Biochemist: The target is UPF0098 protein CT_736 from Chlamydia trachomatis serovar D.

Target sequence: MQLTSQAFSYGRPIPKKYSCQGVGISPPLSFSDVPREAKSLVLIVEDPDVPPSVREDGLWIHWIVYNLSPVVSNLAEGAQIFAVQGLNTAGEIGYCPPCPPDAKHRYYFYAYALDVVLSDEEGVTKEQLLEAMDGHIIATAELMGTYEKD

Starting minibinder: SKEYKKIVARLTRLYVDGDMKEVNKLVEKITKENLAKAVKLLHRKVSKIDLDSPLLNENEKGGIAIYKILKKKVAEELGSIDLNQ

Co-folded model of the target and the binder:
């Protein structure tokens, strides 16, 4: 399974358009080689480079999407999500754009293929989602981009 | 939790998966209150979509289809609802 973007390659800068210094819409994403046995897809976007003074765990969750049909091969930039979305670290549902206050941060986009469909309850946290996914992950993929404010 | 949001997500996924029997069962069971709320939610989401875009993914196509199905059910059972809120 692969997760890619037409807007940036692995390890390259995320365009300003998808950050707090631009429009702040979600970047385009593509899923490929999804296992035929998959029943749902999960997307988690996170920044592990948050200073401990801002957050003790050093982690900011930017986007959670789950119960996406495995036949979905792409999300265009700014896509409307009709699947289920979880809570980002700002306490909101949906995409939170990169806005690193201090340095260049890494933004990891994780895709998971599951052999189940999870609860359709909106607004779960990453921790709750990982617990629900335990024992059901049949494939994973990773994409990473960087961002630094001007 | 908000039941109408779960219904929209479930209907959309079932539609994209091609399970029209389960779509029809869930549509038949929806309460009038949840139907009205679901259509208002879908109207708000669909209004942000360029319906002619060649870039629409299956989740968006499914959401648009469910909006049309539920909107027809509203017309049959409730008459009209205010979609501007």
């Amino acid at each position: 399974m692969q997760l890619t973007s037409q807007a940036f390659s692995y390890g390259r800068p995320i365009p300003k358009k998808y950050s707090c210094q631009g429009v702040g819409i979600s970047p385009p994403l593509s899923f490929s080689d999804v296992p035929r046995e998959a029943k749902s897809l999960v997307l988690i976007v996170e920044d592990p480079d948050v200073p401990p003074s801002v957050r003790e765990d050093g982690l900011w969750i930017h986007w959670i999407v789950y119960n996406l049909s495995p036949v979905v091969s792409n999300l265009a930039e700014g896509a409307q999500i009709f699947a289920v979305q979880g809570l980002n670290t700002a306490g909101e549902i949906g995409y939170c754009p990169p806005c690193p206050p201090d340095a260049k941060h890494r933004y990891y986009f994780y895709a998971y293929a599951l052999d189940v469909v999870l609860s359709d309850e909106e607004g779960v946290t990453k921790e709750q989602l990982l617990e629900a996914m335990d024992g059901h992950i049949i494939a994973t993929a990773e994409l990473m981009g960087t961002y630094e404010k001007d | 939790s908000k039941e109408y949001k779960k219904i929209v997500a479930r209907l959309t996924r079932l539609y994209v998966d091609g399970d029209m029997k389960e779509v029809n069962k869930l549509v038949e069971k929806i309460t009038k209150e949840n139907l009205a709320k679901a259509v208002k939610l879908l109207h708000r989401k669909v209004s942000k979509i360029d319906l002619d875009s060649p870039l629409l993914n299956e989740n968006e196509k499914g959401g648009i289809a469910i909006y049309k199905i539920l909107k027809k059910k509203v017309a049959e059972e409730l008459g009209s609802i205010d979609l501007n809120q």

Structural biologist: All structures and binding outcomes here are computed predictions, not measurements.

Biochemist: The binder's Arg13 touches target Asn67 and Val117 and salt-bridges Asp120, Gly63 grazes target Phe82, and Ser1 has no steady partner. Will the target be bound less tightly after S1K+R13Q+G63M?

Structural biologist: Yes, far less tightly in the prediction, with no reliable pose. Losing the salt bridge may matter, but the swaps aren't separated.

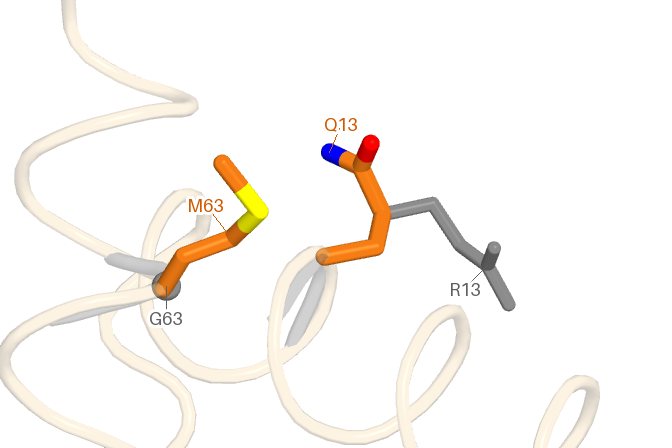
R13Q and G63M, with the old binder overlaid on the new pose (old side chains gray, new orange, target residues blue wherever drawn). These views use one predicted model apiece and draw its polar contacts as dashes; a bond that most other predictions lack is treated as absent in the text.

Biochemist: Binder Ala9 skims target Phe82, Ala83, Val84 and Asp120; Glu60 meets target Ala79, Phe82 and the Gln80 backbone; binder Val74 lacks steady contact. Is A9Y+E60Q+V74F likely to reinforce the interaction?

Structural biologist: No, it likely undermines it severely. No convincing complex emerges, so contacts can't identify the cause.

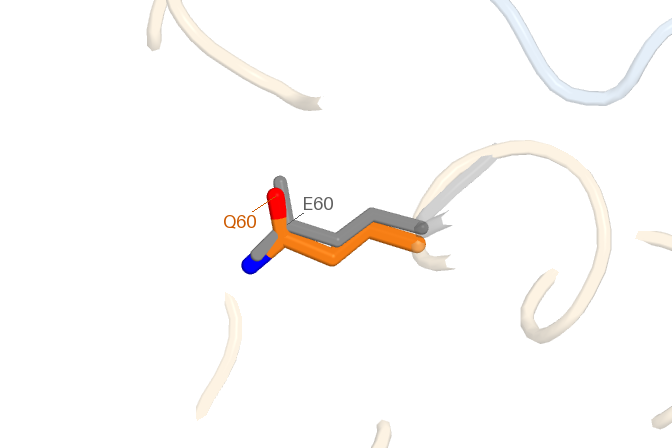
E60Q, with the binders overlaid.

Biochemist: Binder Lys5 pairs with target Glu122, Leu42 touches target Phe82, and Asn59 meets target Leu68 and Phe82, hydrogen-bonding the latter's backbone. Does K5N+L42Y+N59L damage binding?

Structural biologist: It does; predicted binding suffers greatly. Asn5 hydrogen-bonds Glu122, Tyr42 stays against Phe82, and Leu59 meets target Leu75, Ile81 and Phe82. Backbone hydrogen bonds made by binder positions 59 and 60 disappear, and greasy contact perhaps cannot replace them.

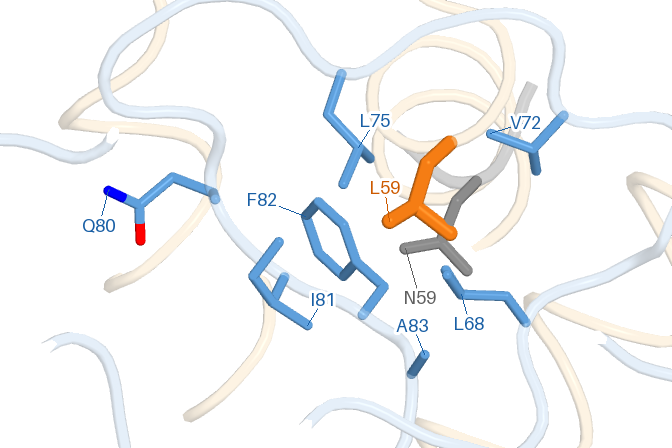
N59L with target Leu75, Ile81 and Phe82.

Biochemist: Asn57, in a binder loop, rests against target Asn74 and hydrogen-bonds its backbone. Should I expect N57D to leave binding intact, or change it?

Structural biologist: Expect a change, much for the worse, with no dependable pose. Aspartate's side chain cannot donate a hydrogen bond, which may matter in this template.

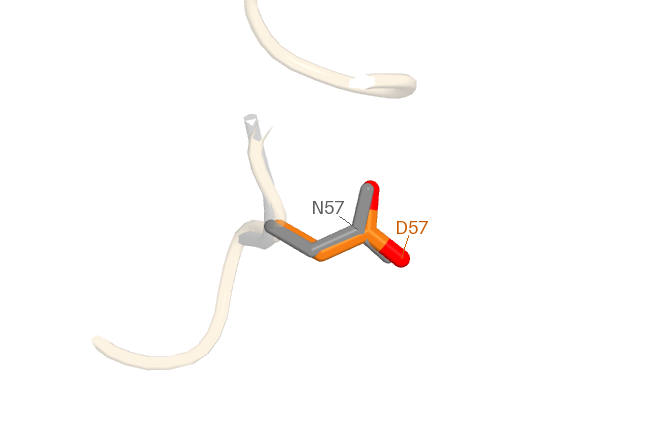
N57D, with the binders overlaid.

Biochemist: Thr12, on the binder's first helix, leans on target Phe82. Is the T12S mutant worse at binding than the template?

Structural biologist: Yes, it is predicted to be worse. Serine only brushes Phe82, and binder Val46 loses that ring too. Threonine's methyl probably supports the packing here.

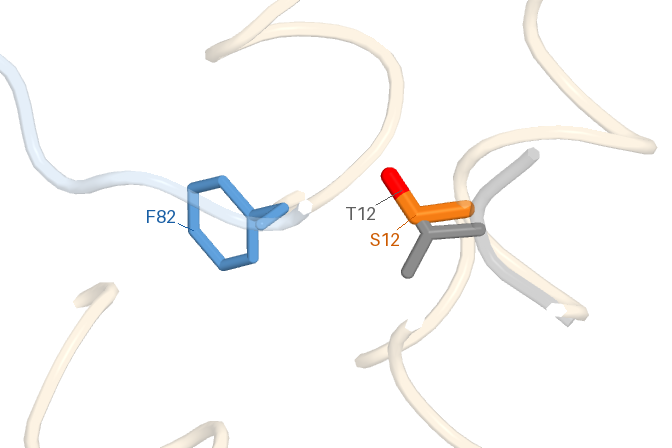
T12S with target Phe82.

Biochemist: Binder Val16 touches target Ser69, Asn57 still holds target Asn74, and binder Ile81 has no steady partner. What does V16A+N57D+I81L do to affinity?

Structural biologist: It raises predicted affinity, making this the template. Asp57 lies against target Asn74 and Leu75 and hydrogen-bonds the Ala76 backbone. Ala16 grazes target Ser69 and Val71, while Leu81 stays uninvolved. Since N57D alone fares badly, aspartate's fit as a hydrogen-bond acceptor seems to depend on the accompanying swaps.

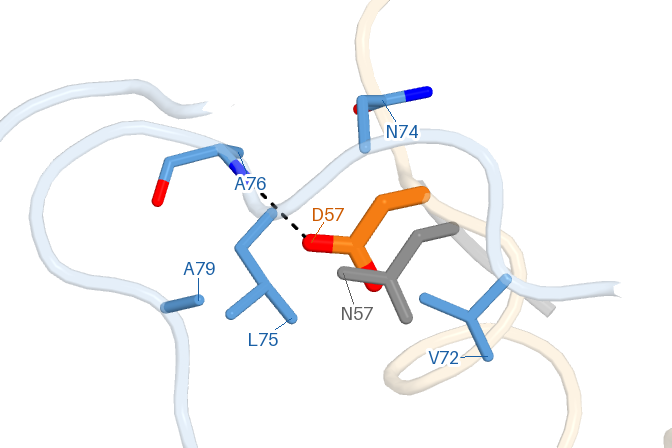
N57D with target Asn74, Leu75 and Ala76.

Biochemist: Binder Lys6 touches target Asp120 and salt-bridges Glu121, and Leu55 skims target Ala76. Asn59 now meets target Val72 and Leu75 and hydrogen-bonds the Gln80 and Phe82 backbone. Will binding be less tight after K6R+L55F+N59V?

Structural biologist: Yes, far less tight by prediction, without a credible pose. Valine cannot make asparagine's side-chain hydrogen bonds, which is one possible cause.

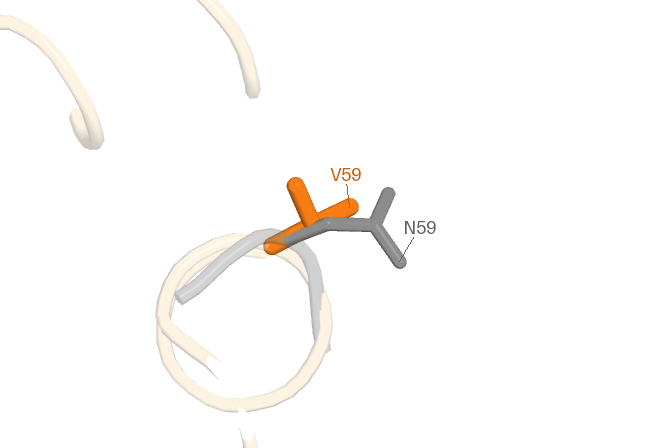
N59V, with the binders overlaid.

Biochemist: Binder Lys6 has that salt bridge, Val8 grazes target Phe82, and Glu60 contacts target Ala79 and Gln80. Is K6H+V8T+E60W likely to reinforce the interaction?

Structural biologist: No, it is likely much weakened, and the placement is uncertain. Lost charge pairing or tryptophan's bulk could contribute.

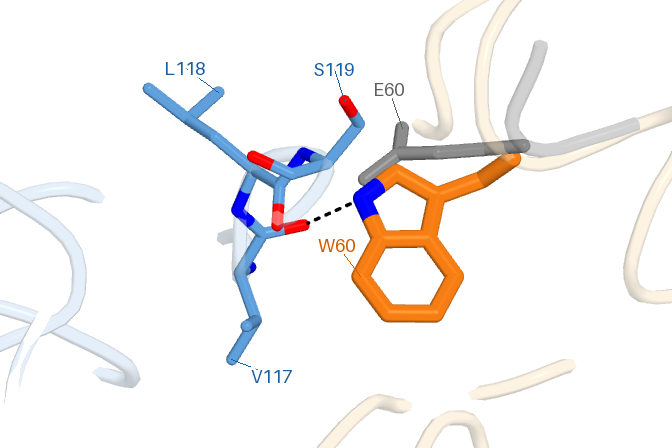
E60W in overlay, with target Val117, Leu118 and Ser119.

Biochemist: Glu60, on the binder's fourth helix, touches target Ala79 and hydrogen-bonds the Gln80 backbone. Does E60Q alone damage binding?

Structural biologist: It doesn't; predicted binding improves, and this becomes the template. The contacts are unchanged, so they don't explain it. A neutral amide may sit more comfortably near backbone carbonyls.

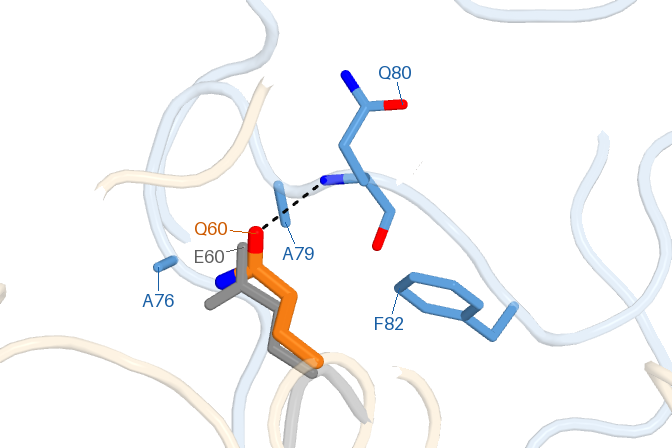
E60Q with target Ala79 and Gln80.

Biochemist: Binder Ala16 grazes target Ser69, Asp17 hydrogen-bonds it, and Gln60 holds target Ala79 and Gln80. Should A16V+D17M+Q60E leave binding intact, or change it?

Structural biologist: It should leave it about intact, and the template stays. Val16 meets Ser69, Met17 meets target Pro70, and Glu60 keeps the same partners. New hydrogen bonds, including binder Glu58 to target Ser73, may offset giving up glutamine.

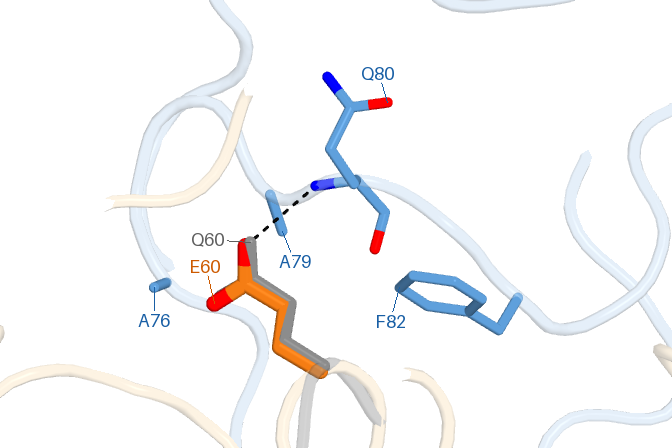
Q60E with target Ala79 and Gln80.

Biochemist: With binder Gln60 making those same contacts, is the Q60A mutant worse than the template?

Structural biologist: Yes, modelled binding is worse. Alanine merely brushes target Phe82, apparently too short for Ala79 and lacking a polar group for Gln80.

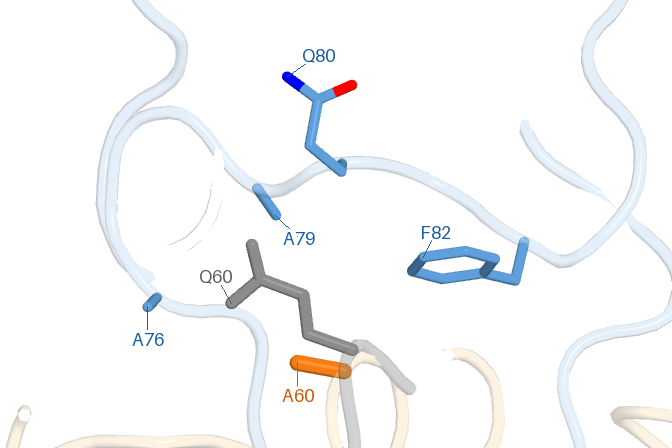
Q60A with target Ala79, Gln80 and Phe82.

Biochemist: Binder Lys6 pairs with target Glu121, Lys45 engages target Ile81 and Phe82, and Glu58 touches target Val72. What does K6M+K45Y+E58L do to affinity?

Structural biologist: It sharply lowers predicted affinity, leaving no trustworthy pose. Removing both lysines' polar contacts is a plausible reason.

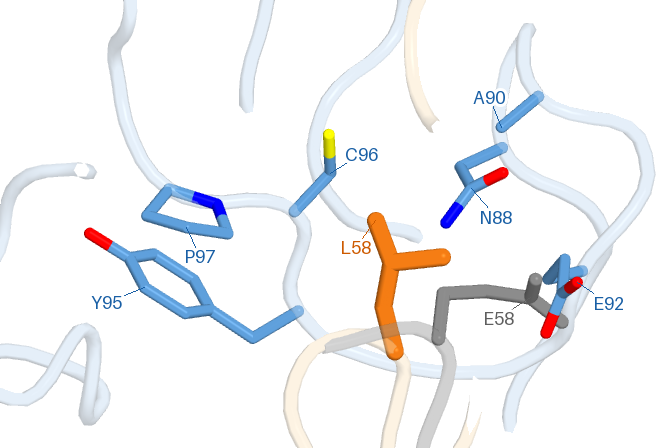
E58L in overlay, with target Asn88, Glu92 and Tyr95.

Biochemist: Binder Arg13 salt-bridges target Asp120 and touches Asn67, Ser69 and Val117; Asp17 bonds to target Ser69, and Gln60 to target Gln80. Will the target be held less tightly after R13K+D17Y+Q60V?

Structural biologist: Yes, far less tightly in the model, which finds no convincing arrangement. Keeping the positive charge doesn't save this combination, though any of the swaps could be responsible.

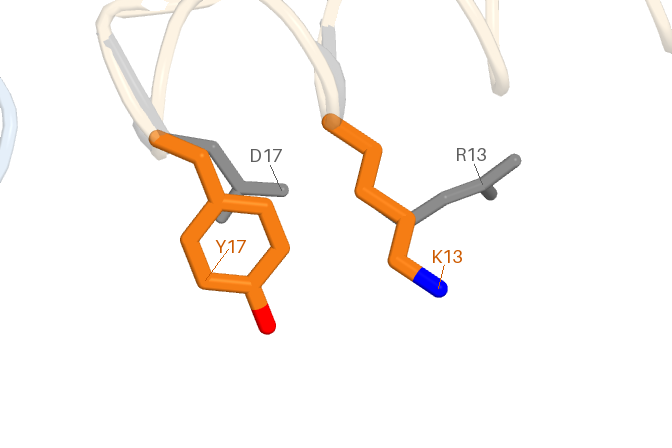
R13K and D17Y, with the binders overlaid.

Biochemist: Lys45, on the binder's third helix, lies against target Phe82 and hydrogen-bonds the target's Ile81 backbone. Is K45L likely to reinforce the interaction?

Structural biologist: No, it likely undermines it badly. Leucine still touches Phe82, but the Ile81 bond goes, as do bonds from binder Thr12 and Asn59 to the Phe82 and Gln80 backbone. Lysine's amine seems to help align this target loop.

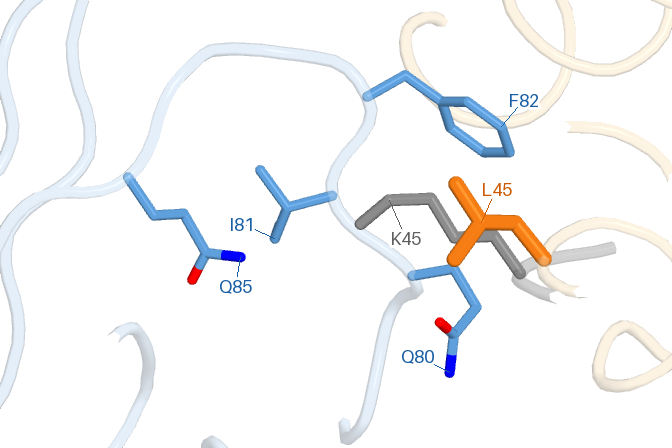
K45L with target Gln80, Ile81 and Phe82.

Biochemist: Binder Ala16 only skims target Ser69 and Val71. Assess whether A16N damages binding.

Structural biologist: It does; computed binding suffers heavily, with no reliable pose. Alanine and valine are both accommodated, so polarity or shape may matter more than size.

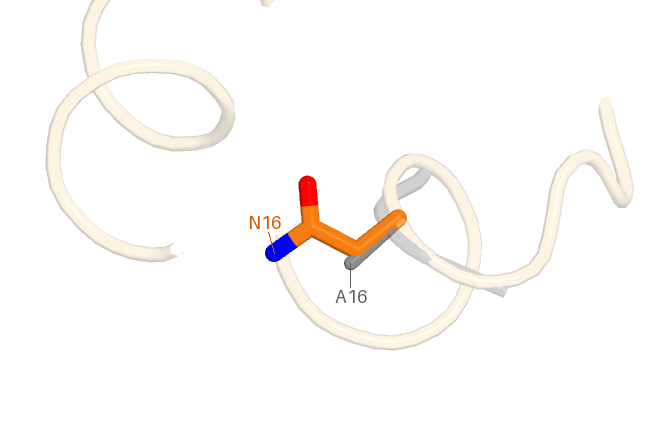
A16N, with the binders overlaid.

Biochemist: Binder Val8 grazes target Phe82, Arg13 pairs with target Asp120, and Gln60 bonds to target Gln80. Should I expect V8M+R13H+Q60Y to preserve binding, or change it?

Structural biologist: Expect a large change for the worse, and no settled complex. Histidine probably cannot replace arginine's reach and charge, and tyrosine may crowd position 60.

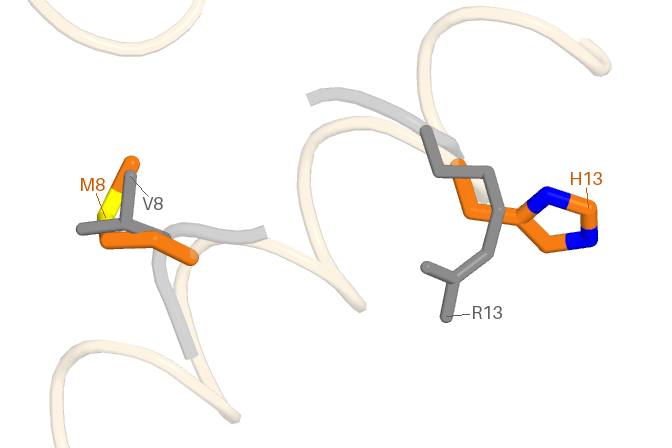
R13H and V8M, with the binders overlaid.

Biochemist: Binder Ala9 skims target Phe82, Ala83, Val84 and Asp120; Thr12 touches Phe82 and bonds its backbone; binder Ala75 has no steady partner. Is the A9Y+T12S+A75P mutant worse than the template?

Structural biologist: No, it is predicted to bind better and becomes the template. Tyr9 lies against target Ala83 and Val84 and hydrogen-bonds Glu122. Ser12 hardly reaches Phe82, and Pro75 makes no lasting contact. No swap can take the credit alone.

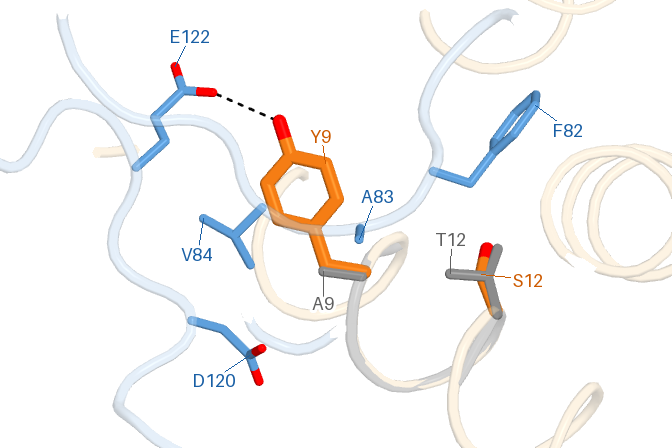
A9Y and T12S with target Phe82, Ala83, Val84 and Glu122.

Biochemist: Given binder Tyr9's contacts with target Ala83, Val84 and Glu122, what does Y9A do to affinity?

Structural biologist: Nothing meaningful; predicted affinity holds steady, and the template stays. Ala9 makes only glancing contact, but binder Lys2 and Arg10 gain salt bridges to target Glu122 and Asp120, and Ser12 settles against Phe82, perhaps compensating. Tyrosine thus looks dispensable, and contacts leave the previous gain unexplained.

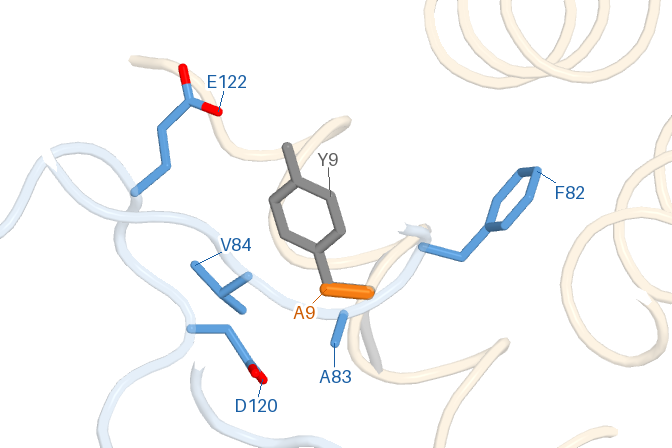
Y9A with target Ala83, Val84 and Glu122.

Biochemist: Which design comes out best?

Structural biologist: The one carrying A9Y+T12S+V16A+N57D+E60Q+A75P+I81L, predicted to bind far better than the start, with a confidently modelled interface.

Its sequence: SKEYKKIVYRLSRLYADGDMKEVNKLVEKITKENLAKAVKLLHRKVSKIDLDSPLLDENQKGGIAIYKILKKKVPEELGSLDLNQ

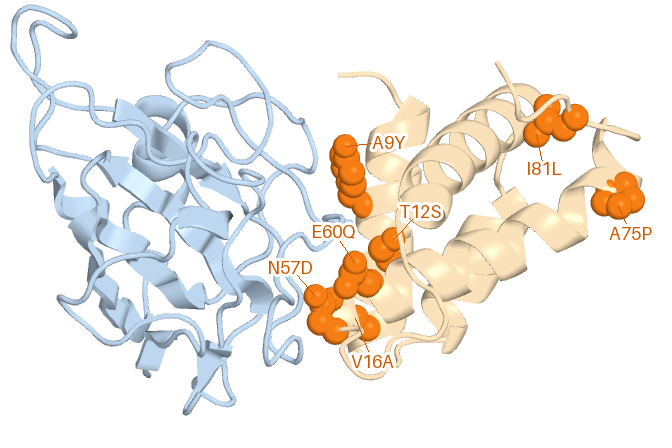
The final complex, with the target pale blue, the binder pale orange and changed side chains as orange spheres.

Biochemist: What does this target want from a binder?

Structural biologist: The predictions favor nonpolar packing around target Phe82, from binder Leu42, Val46 and Ile49, together with hydrogen bonds to the target's loop backbone. Those come from binder Lys45, Asn59, Gln60 and, in a suitable background, Asp57. Single swaps support lysine over leucine at 45, and glutamine over glutamate or alanine at 60.

They also favor keeping binder Lys5, Lys6 and Arg13 opposite the target's acidic Asp120 to Glu122 stretch, though that evidence comes from combined swaps. Binder position 16 suits a small nonpolar residue, while position 9 accepts alanine or tyrosine. They disfavor asparagine at 16 and trading backbone-binding side chains for hydrophobic ones. N57D and T12S call for care, since each hurts the starting design alone yet belongs to a favored combination.